# Mutations in a minibinder against a DUF3219 family protein

The target is a DUF3219 family protein from Bacillales.

Target sequence: MDQTIIINDMEINAFNVQVGSTRKNGVTRITLSFDFEVTHAAYHDVTTLLYKNDFRVKVPEKNLEFPAAISSYSTSVVNLYEPGAVGNFNLELTEKE

Starting binder sequence: SEKFVPIKFFYDKNDNLIIYIYIYRIVDGKEEILEEFIDTVDDDEEEARKKAIEFAHYLVENQ

Predicted structure:
């Protein structure tokens, strides 16, 4: 059900994890899509991580490790500046060279 | 109904970064798009990606 995904040094408890591939210019690249919850307390660290475009992604349960960039990012509308608020985030990453 | 603010990052045929941000809600199991924002980036991509995420968070906070 849930599994750990590591992006750089941040451990994320992910769900709805989907591994796939895409093809561009004859090159097949890994894609990774997952949901995770972000609390008020974690919001700053998550957004700081997301500002980068150069990630080392590890999916230990699937024995995957690859460099990636964000291809899609989505968040539910919730005010994460309120204590106790929890947002639902979706992140899609695509392997880069 | 609950709203979402996705960002999509992709490249056009000229290798320009396209940033697509939209707001949608679910109505009867279907996405209904409320607003869309599209930008083409041909210079500082890292700064543009950061600003896009900041803008999406601004949109979330102002719904």
């Amino acid at each position: 059900m849930d599994q750990t995904i590591i992006i750089n040094d941040m451990e994320i408890n992910a769900f709805n994890v989907q591994v796939g591939s895409t093809r561009k210019n004859g090159v097949t690249r890994i894609t990774l899509s997952f949901d995770f919850e972000v609390t008020h307390a974690a919001y700053h660290d998550v957004t700081t991580l997301l500002y980068k475009n150069d990630f080392r992604v590890k999916v230990p349960e699937k024995n995957l490790e690859f460099p990636a960039a964000i291809s899609s990012y989505s968040t539910s509308v919730v005010n994460l500046y309120e204590p106790g608020a929890v947002g639902n985030f979706n992140l899609e990453l695509t392997e880069k060279e | 109904s609950e709203k979402f603010v996705p960002i999509k990052f992709f490249y056009d045929k000229n290798d320009n970064l396209i940033i697509y941000i939209y707001i949608y809600r679910i109505v009867d199991g279907k996405e209904e798009i409320l607003e869309e924002f599209i930008d083409t980036v041909d210079d500082d991509e890292e700064e543009a990606r950061k600003k896009a995420i900041e803008f999406a968070h601004y949109l979330v906070e102002n719904q």

All structures and binding outcomes described here are computed predictions, not measurements.

## Glu2Ser + Lys8Asn + Phe9Gln

Binder Phe9, in the first strand, lies against target Ile70 and Ser71 and pairs with the latter's backbone; binder Glu2 and Lys8 make only glancing contacts. The predicted effect of these mutations on binding is strongly unfavorable, and the starting design remains the incumbent. No reliable pose emerges, so lost aromatic packing is only a possible cause.

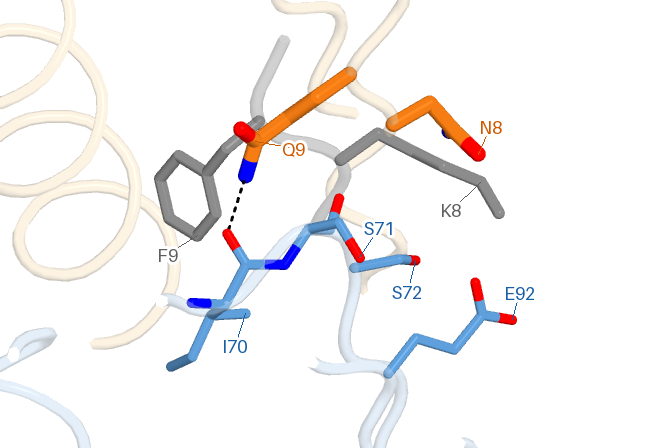
Phe9Gln and Lys8Asn near target Ile70, Ser71 and Ser72, with old side chains gray, new ones orange and target residues blue. In every panel, a dashed line is a polar contact in that particular model; the discussion ignores those that don't recur across predictions.

## Pro6Gly

Binder Pro6, in the same strand, rests on target Ser74. The Pro6Gly mutant is predicted to bind more strongly and becomes the incumbent. Glycine only grazes target Tyr73 and Ser74, but binder Phe4 gains packing against target Thr75. Removing the ring may let the strand settle more closely.

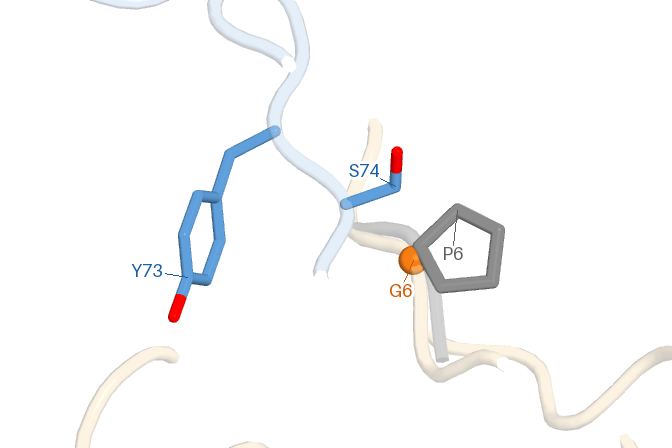
Pro6Gly beside target Tyr73 and Ser74.

## Val5Asn + Gly6Val + Phe9Ile

Binder Val5 and Phe9 form backbone hydrogen bonds with target Thr75 and Ser71, flanking Gly6. With these mutations, the modelled interaction is undermined. Both bonds survive and Val6 meets target Ser74, but Ile9 lacks phenylalanine's packing and binder Phe4 leaves target Thr75. Backbone pairing alone seems insufficient.

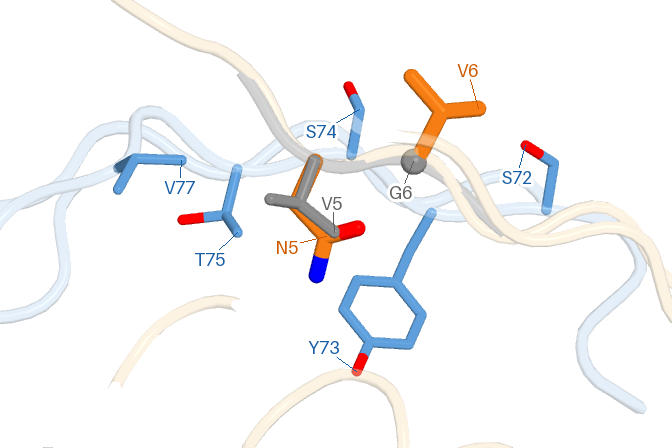
Val5Asn and Gly6Val opposite target Tyr73, Ser74 and Thr75.

## Gly6Phe

Binder Gly6 only brushes target Tyr73 and Ser74. The computed effect of Gly6Phe on binding is unfavorable. The ring contacts target Ser72 and Ser74, while binder Arg49 loses its hydrogen bond to target Asn53. Small polar serines probably offer too little to repay accommodating this bulk.

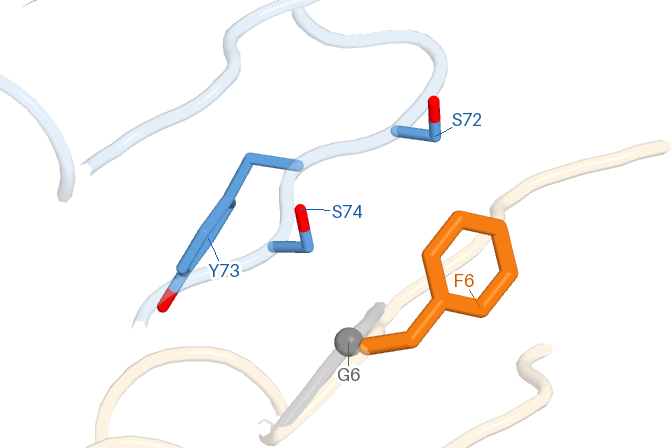
Gly6Phe beside target Ser72, Tyr73 and Ser74.

## Lys3Tyr + Phe9Val

Binder Lys3 pairs with and leans against target Val77, while binder Phe9 covers target Ile70 and Ser71. This mutant is predicted to be a far weaker binder than the incumbent. It cannot be placed reliably; valine may be too short to replace the ring, though Lys3Tyr could also contribute.

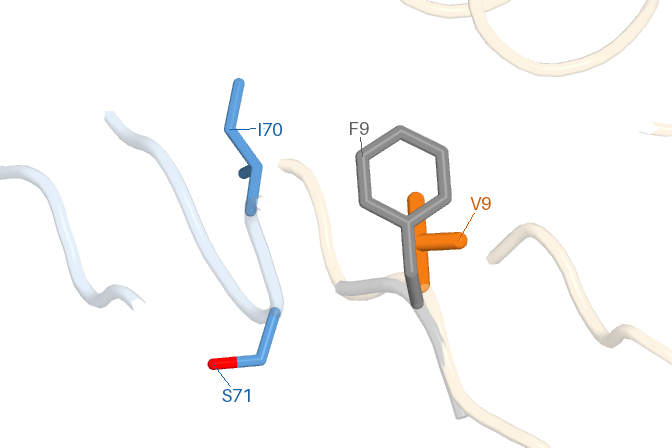
Phe9Val, overlaid on the incumbent's pose, near target Ile70 and Ser71.

## Gly6Ile + Ile7Trp + Tyr11Trp

Binder Ile7 meets target Tyr73 through backbone and side chain, whereas binder Gly6 and Tyr11 scarcely reach the target. Due to these mutations, the predicted interaction is severely undermined. No dependable pose results, perhaps because three larger side chains crowd the strand.

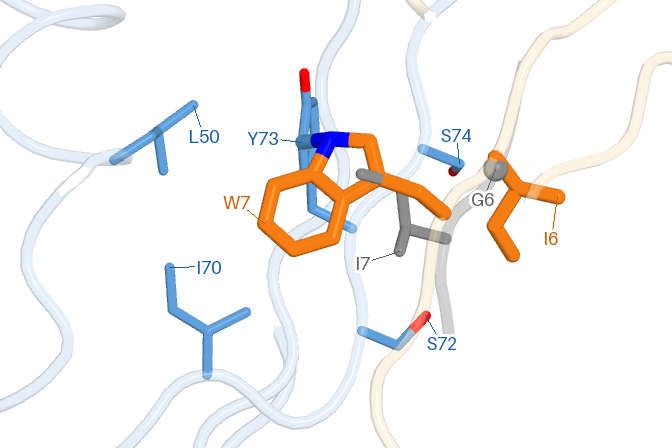
Ile7Trp and Gly6Ile near target Leu50, Ile70, Tyr73 and Ser74.

## Glu46Asp + Lys50His + Val60Ile

In the binder helix, Glu46 contacts target Asn53, Lys50 contacts target Tyr51, and Val60 skims target Thr75 through Val78. The predicted effect on binding is essentially null, and the incumbent stays. His50 keeps its predecessor's contact and Ile60 reaches target Thr75, while Asp46 disengages; gains and losses may cancel.

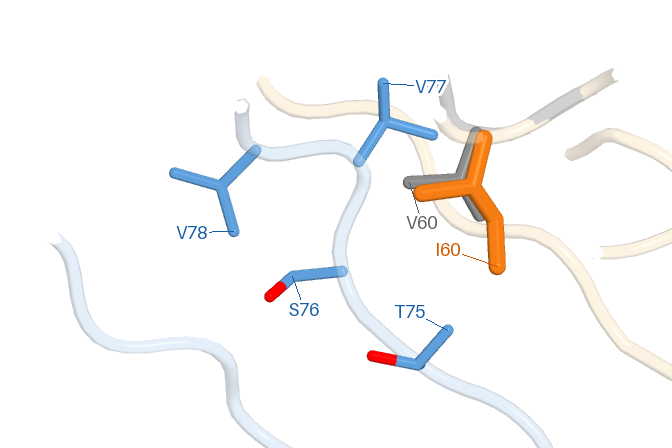
Val60Ile beside target Thr75 through Val78.

## Glu2Met + Phe9Met

Binder Glu2 lightly touches target Ser76 and Asn88, and binder Phe9 sits on target Ile70 and Ser71. This mutant is expected to bind more weakly than the incumbent. Met2 gains packing on target Ser76, but Met9 retains only its backbone bond, suggesting that a flexible hydrophobic chain cannot replace the flat ring.

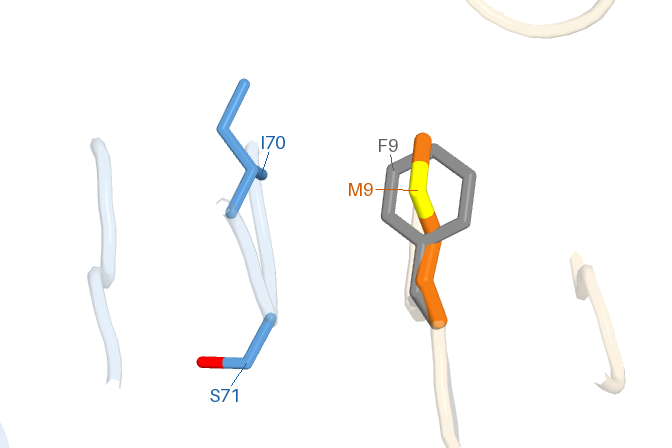
Phe9Met beside target Ile70 and Ser71.

## Phe9Ser + Glu61Ile

Binder Glu61 hydrogen-bonds to target Tyr43 and Tyr81, and binder Phe9 supplies the packing on target Ile70. With both replaced, the computed interaction is greatly weakened. The pose is uncertain; losing both the ring and the carboxylate that accepts tyrosine hydroxyl bonds is a plausible cause.

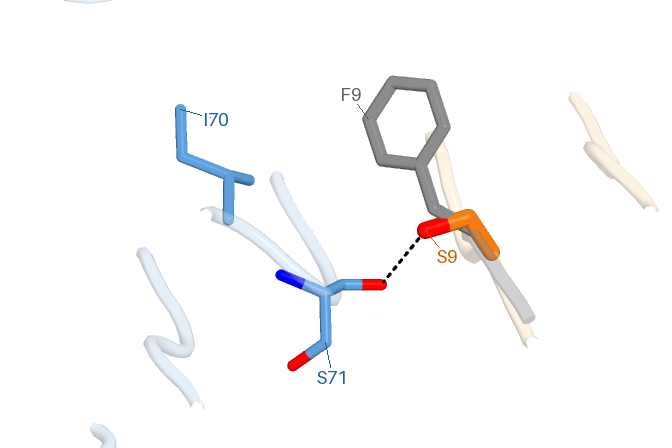
Phe9Ser beside target Ile70 and Ser71.

## Glu2Leu

Binder Glu2 lies in a loop, just reaching target Ser76 and Asn88. The predicted effect of Glu2Leu on binding is negligible, and it is not retained. Leucine finds no lasting contact, consistent with a peripheral position.

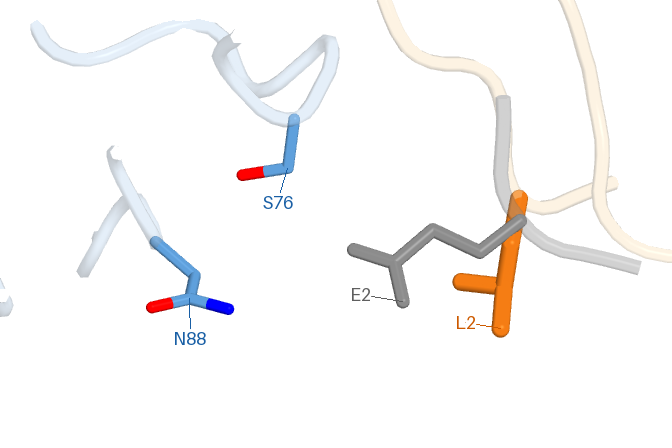
Glu2Leu near target Ser76 and Asn88.

## Lys3Ala + Phe4Ile

Binder Lys3 engages target Val77, and binder Phe4 lies across target Thr75 and Ser76. This mutant is modelled as a weaker binder than the incumbent. Ala3 preserves lysine's contacts, whereas Ile4 only skims the target strand, making the lost ring the likelier cause.

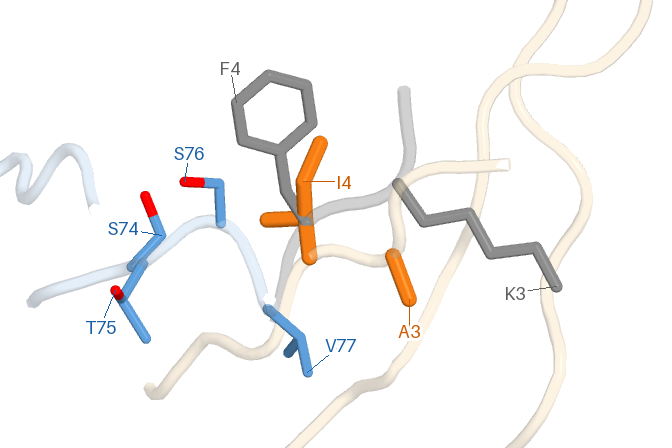
Lys3Ala and Phe4Ile along target Ser74 through Val77.

## Lys8His + Phe9Leu + Asp15Gln

On the binder, Lys8 rests on target Ser72, Phe9 covers target Ile70 and Ser71, and Asp15 grazes target Lys24. Due to these mutations, the predicted interaction is undermined. His8 loosens, Gln15 disengages and Leu9 keeps only its backbone bond. Again, an aliphatic residue seems a poor substitute for phenylalanine.

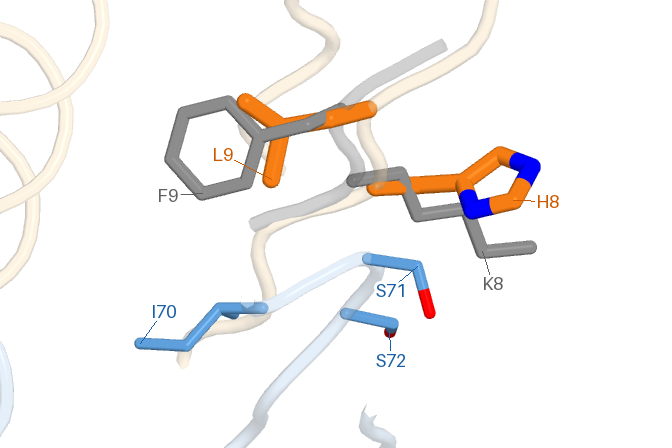
Phe9Leu and Lys8His opposite target Ile70, Ser71 and Ser72.

## Gly6Pro + Phe37Tyr + His57Asn

Binder His57 contacts target Thr47 and hydrogen-bonds to target Tyr73; binder Gly6 touches lightly, and Phe37 has no stable partner on the target. The computed effect on binding is strongly unfavorable. No trustworthy pose is available to explain it. Restoring proline presumably forfeits the earlier gain, but the contributions cannot be separated.

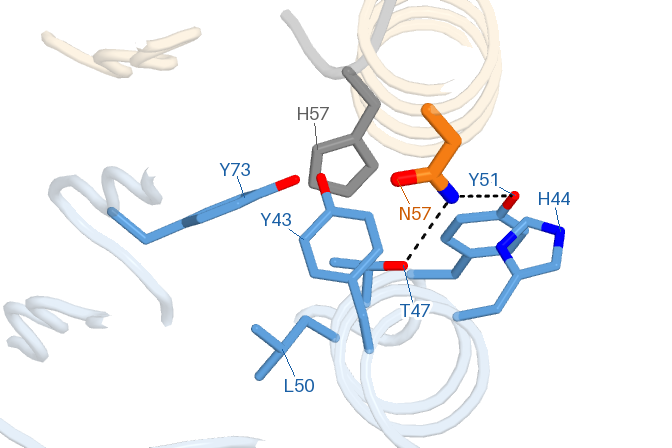
His57Asn among target Tyr43, Thr47, Tyr51 and Tyr73.

## Ala56Lys + Val60Ala

In the binder helix, Ala56 makes no persistent target contact, and Val60 brushes target Thr75 through Val78. This mutant is predicted to be a far stronger binder and becomes the incumbent. Lys56 stretches along target Tyr73, Ser74 and Thr75, hydrogen-bonding to the threonine, while Ala60 forms a backbone hydrogen bond with target Val78. Lysine may bridge a gap as alanine allows a closer approach, though neither is tested alone.

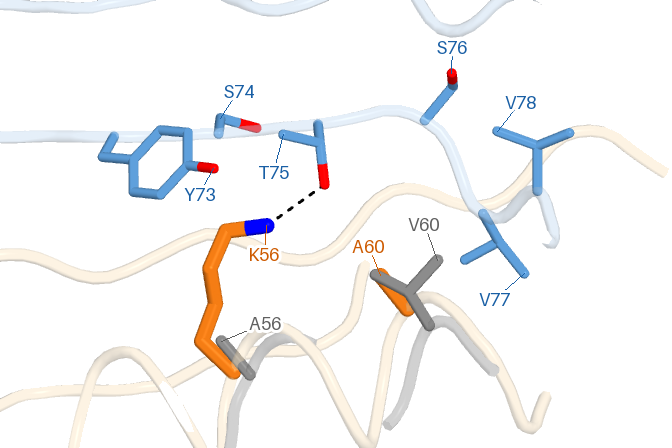
Val60Ala and Ala56Lys along target Tyr73 through Val78.

## Ile7Leu + Glu54Lys + His57Asn

Binder Ile7 contacts target Tyr73, binder Glu54 contacts target Tyr51, and binder His57 hydrogen-bonds to both tyrosines. With these mutations, the modelled interaction is reinforced, and all three are carried forward. Leu7 and Lys54 keep their predecessors' contacts, Asn57 bonds to target Tyr73, and binder Ile53 gains packing on target Asn53 and Tyr73. A better fit around that tyrosine may outweigh contacts lost by binder Arg49. Asn57 is evidently tolerated in this setting.

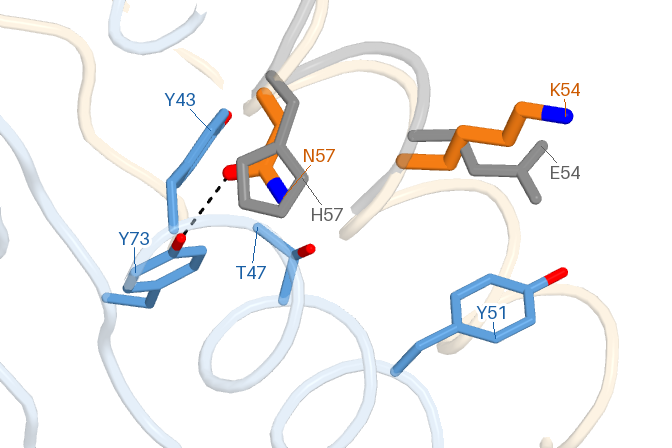
His57Asn and Glu54Lys near target Tyr43, Thr47, Tyr51 and Tyr73.

## Leu7Ile + Ile53Thr

Binder Leu7 and Ile53 both press against target Tyr73, and Ile53 also meets target Asn53. The predicted effect on binding is strongly unfavorable. Ile7 keeps the strand contacts, but Thr53 shifts to target Tyr51, and binder Asn57 loses its hold on target Tyr73. Since earlier incumbents carry Ile7, the smaller, more polar threonine is the likelier cause.

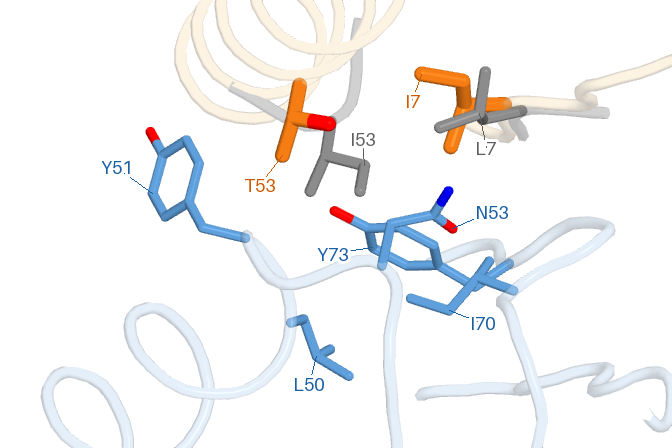
Ile53Thr and Leu7Ile near target Tyr51, Asn53 and Tyr73.

## Tyr24Leu + Gln63Tyr

Binder Tyr24 hydrogen-bonds to target Ser74, and binder Gln63 rests on target Val77. This mutant is about the same as the incumbent in predicted binding and is not kept. Leu24 disengages and Tyr63 only grazes the valine; the contacts do not explain why this costs so little.

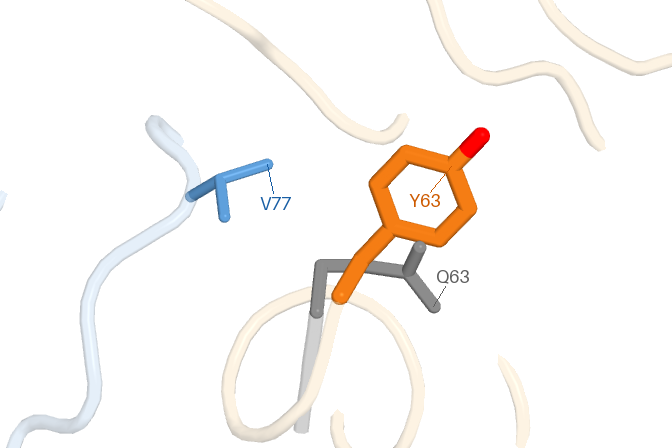
Gln63Tyr beside target Val77.

## The final design and what the target favors

The best design carries Pro6Gly + Ile7Leu + Glu54Lys + Ala56Lys + His57Asn + Val60Ala. It is predicted to bind far better than the starting design, with a confidently modelled interface.

Final sequence: SEKFVGLKFFYDKNDNLIIYIYIYRIVDGKEEILEEFIDTVDDDEEEARKKAIKFKNYLAENQ

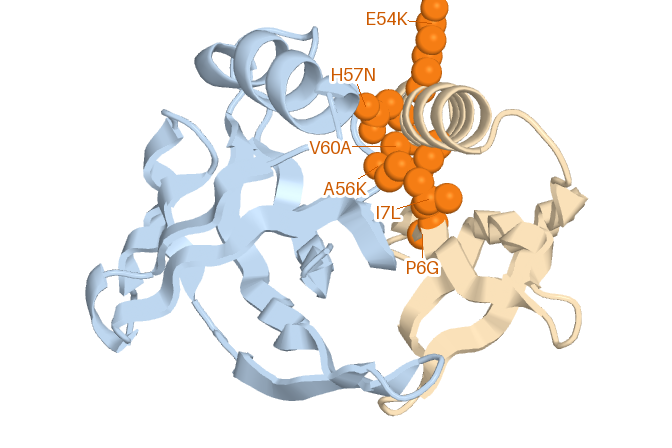
The final complex, with the target pale blue, the binder pale orange and mutated side chains as orange spheres.

The predictions favor a binder whose backbone at positions 3, 5, 7 and 9 pairs with target Val77, Thr75, Tyr73 and Ser71. Along this stretch they prefer phenylalanine at 4 and 9, glycine at 6, and leucine or isoleucine at 7. Every mutant lacking Phe9 fares worse, although each also carries other mutations.

In the binder helix, they favor hydrophobic Ile53 and a hydrogen-bonding residue at 57 against target Tyr73, long Lys56 combined with small Ala60, and Glu61 beside target Tyr43 and Tyr81. These preferences also rest on combined mutations. The changes they discourage are proline or bulk at binder position 6, removal of either strand phenylalanine and, more tentatively, tryptophan at 7 or a small polar residue at 53.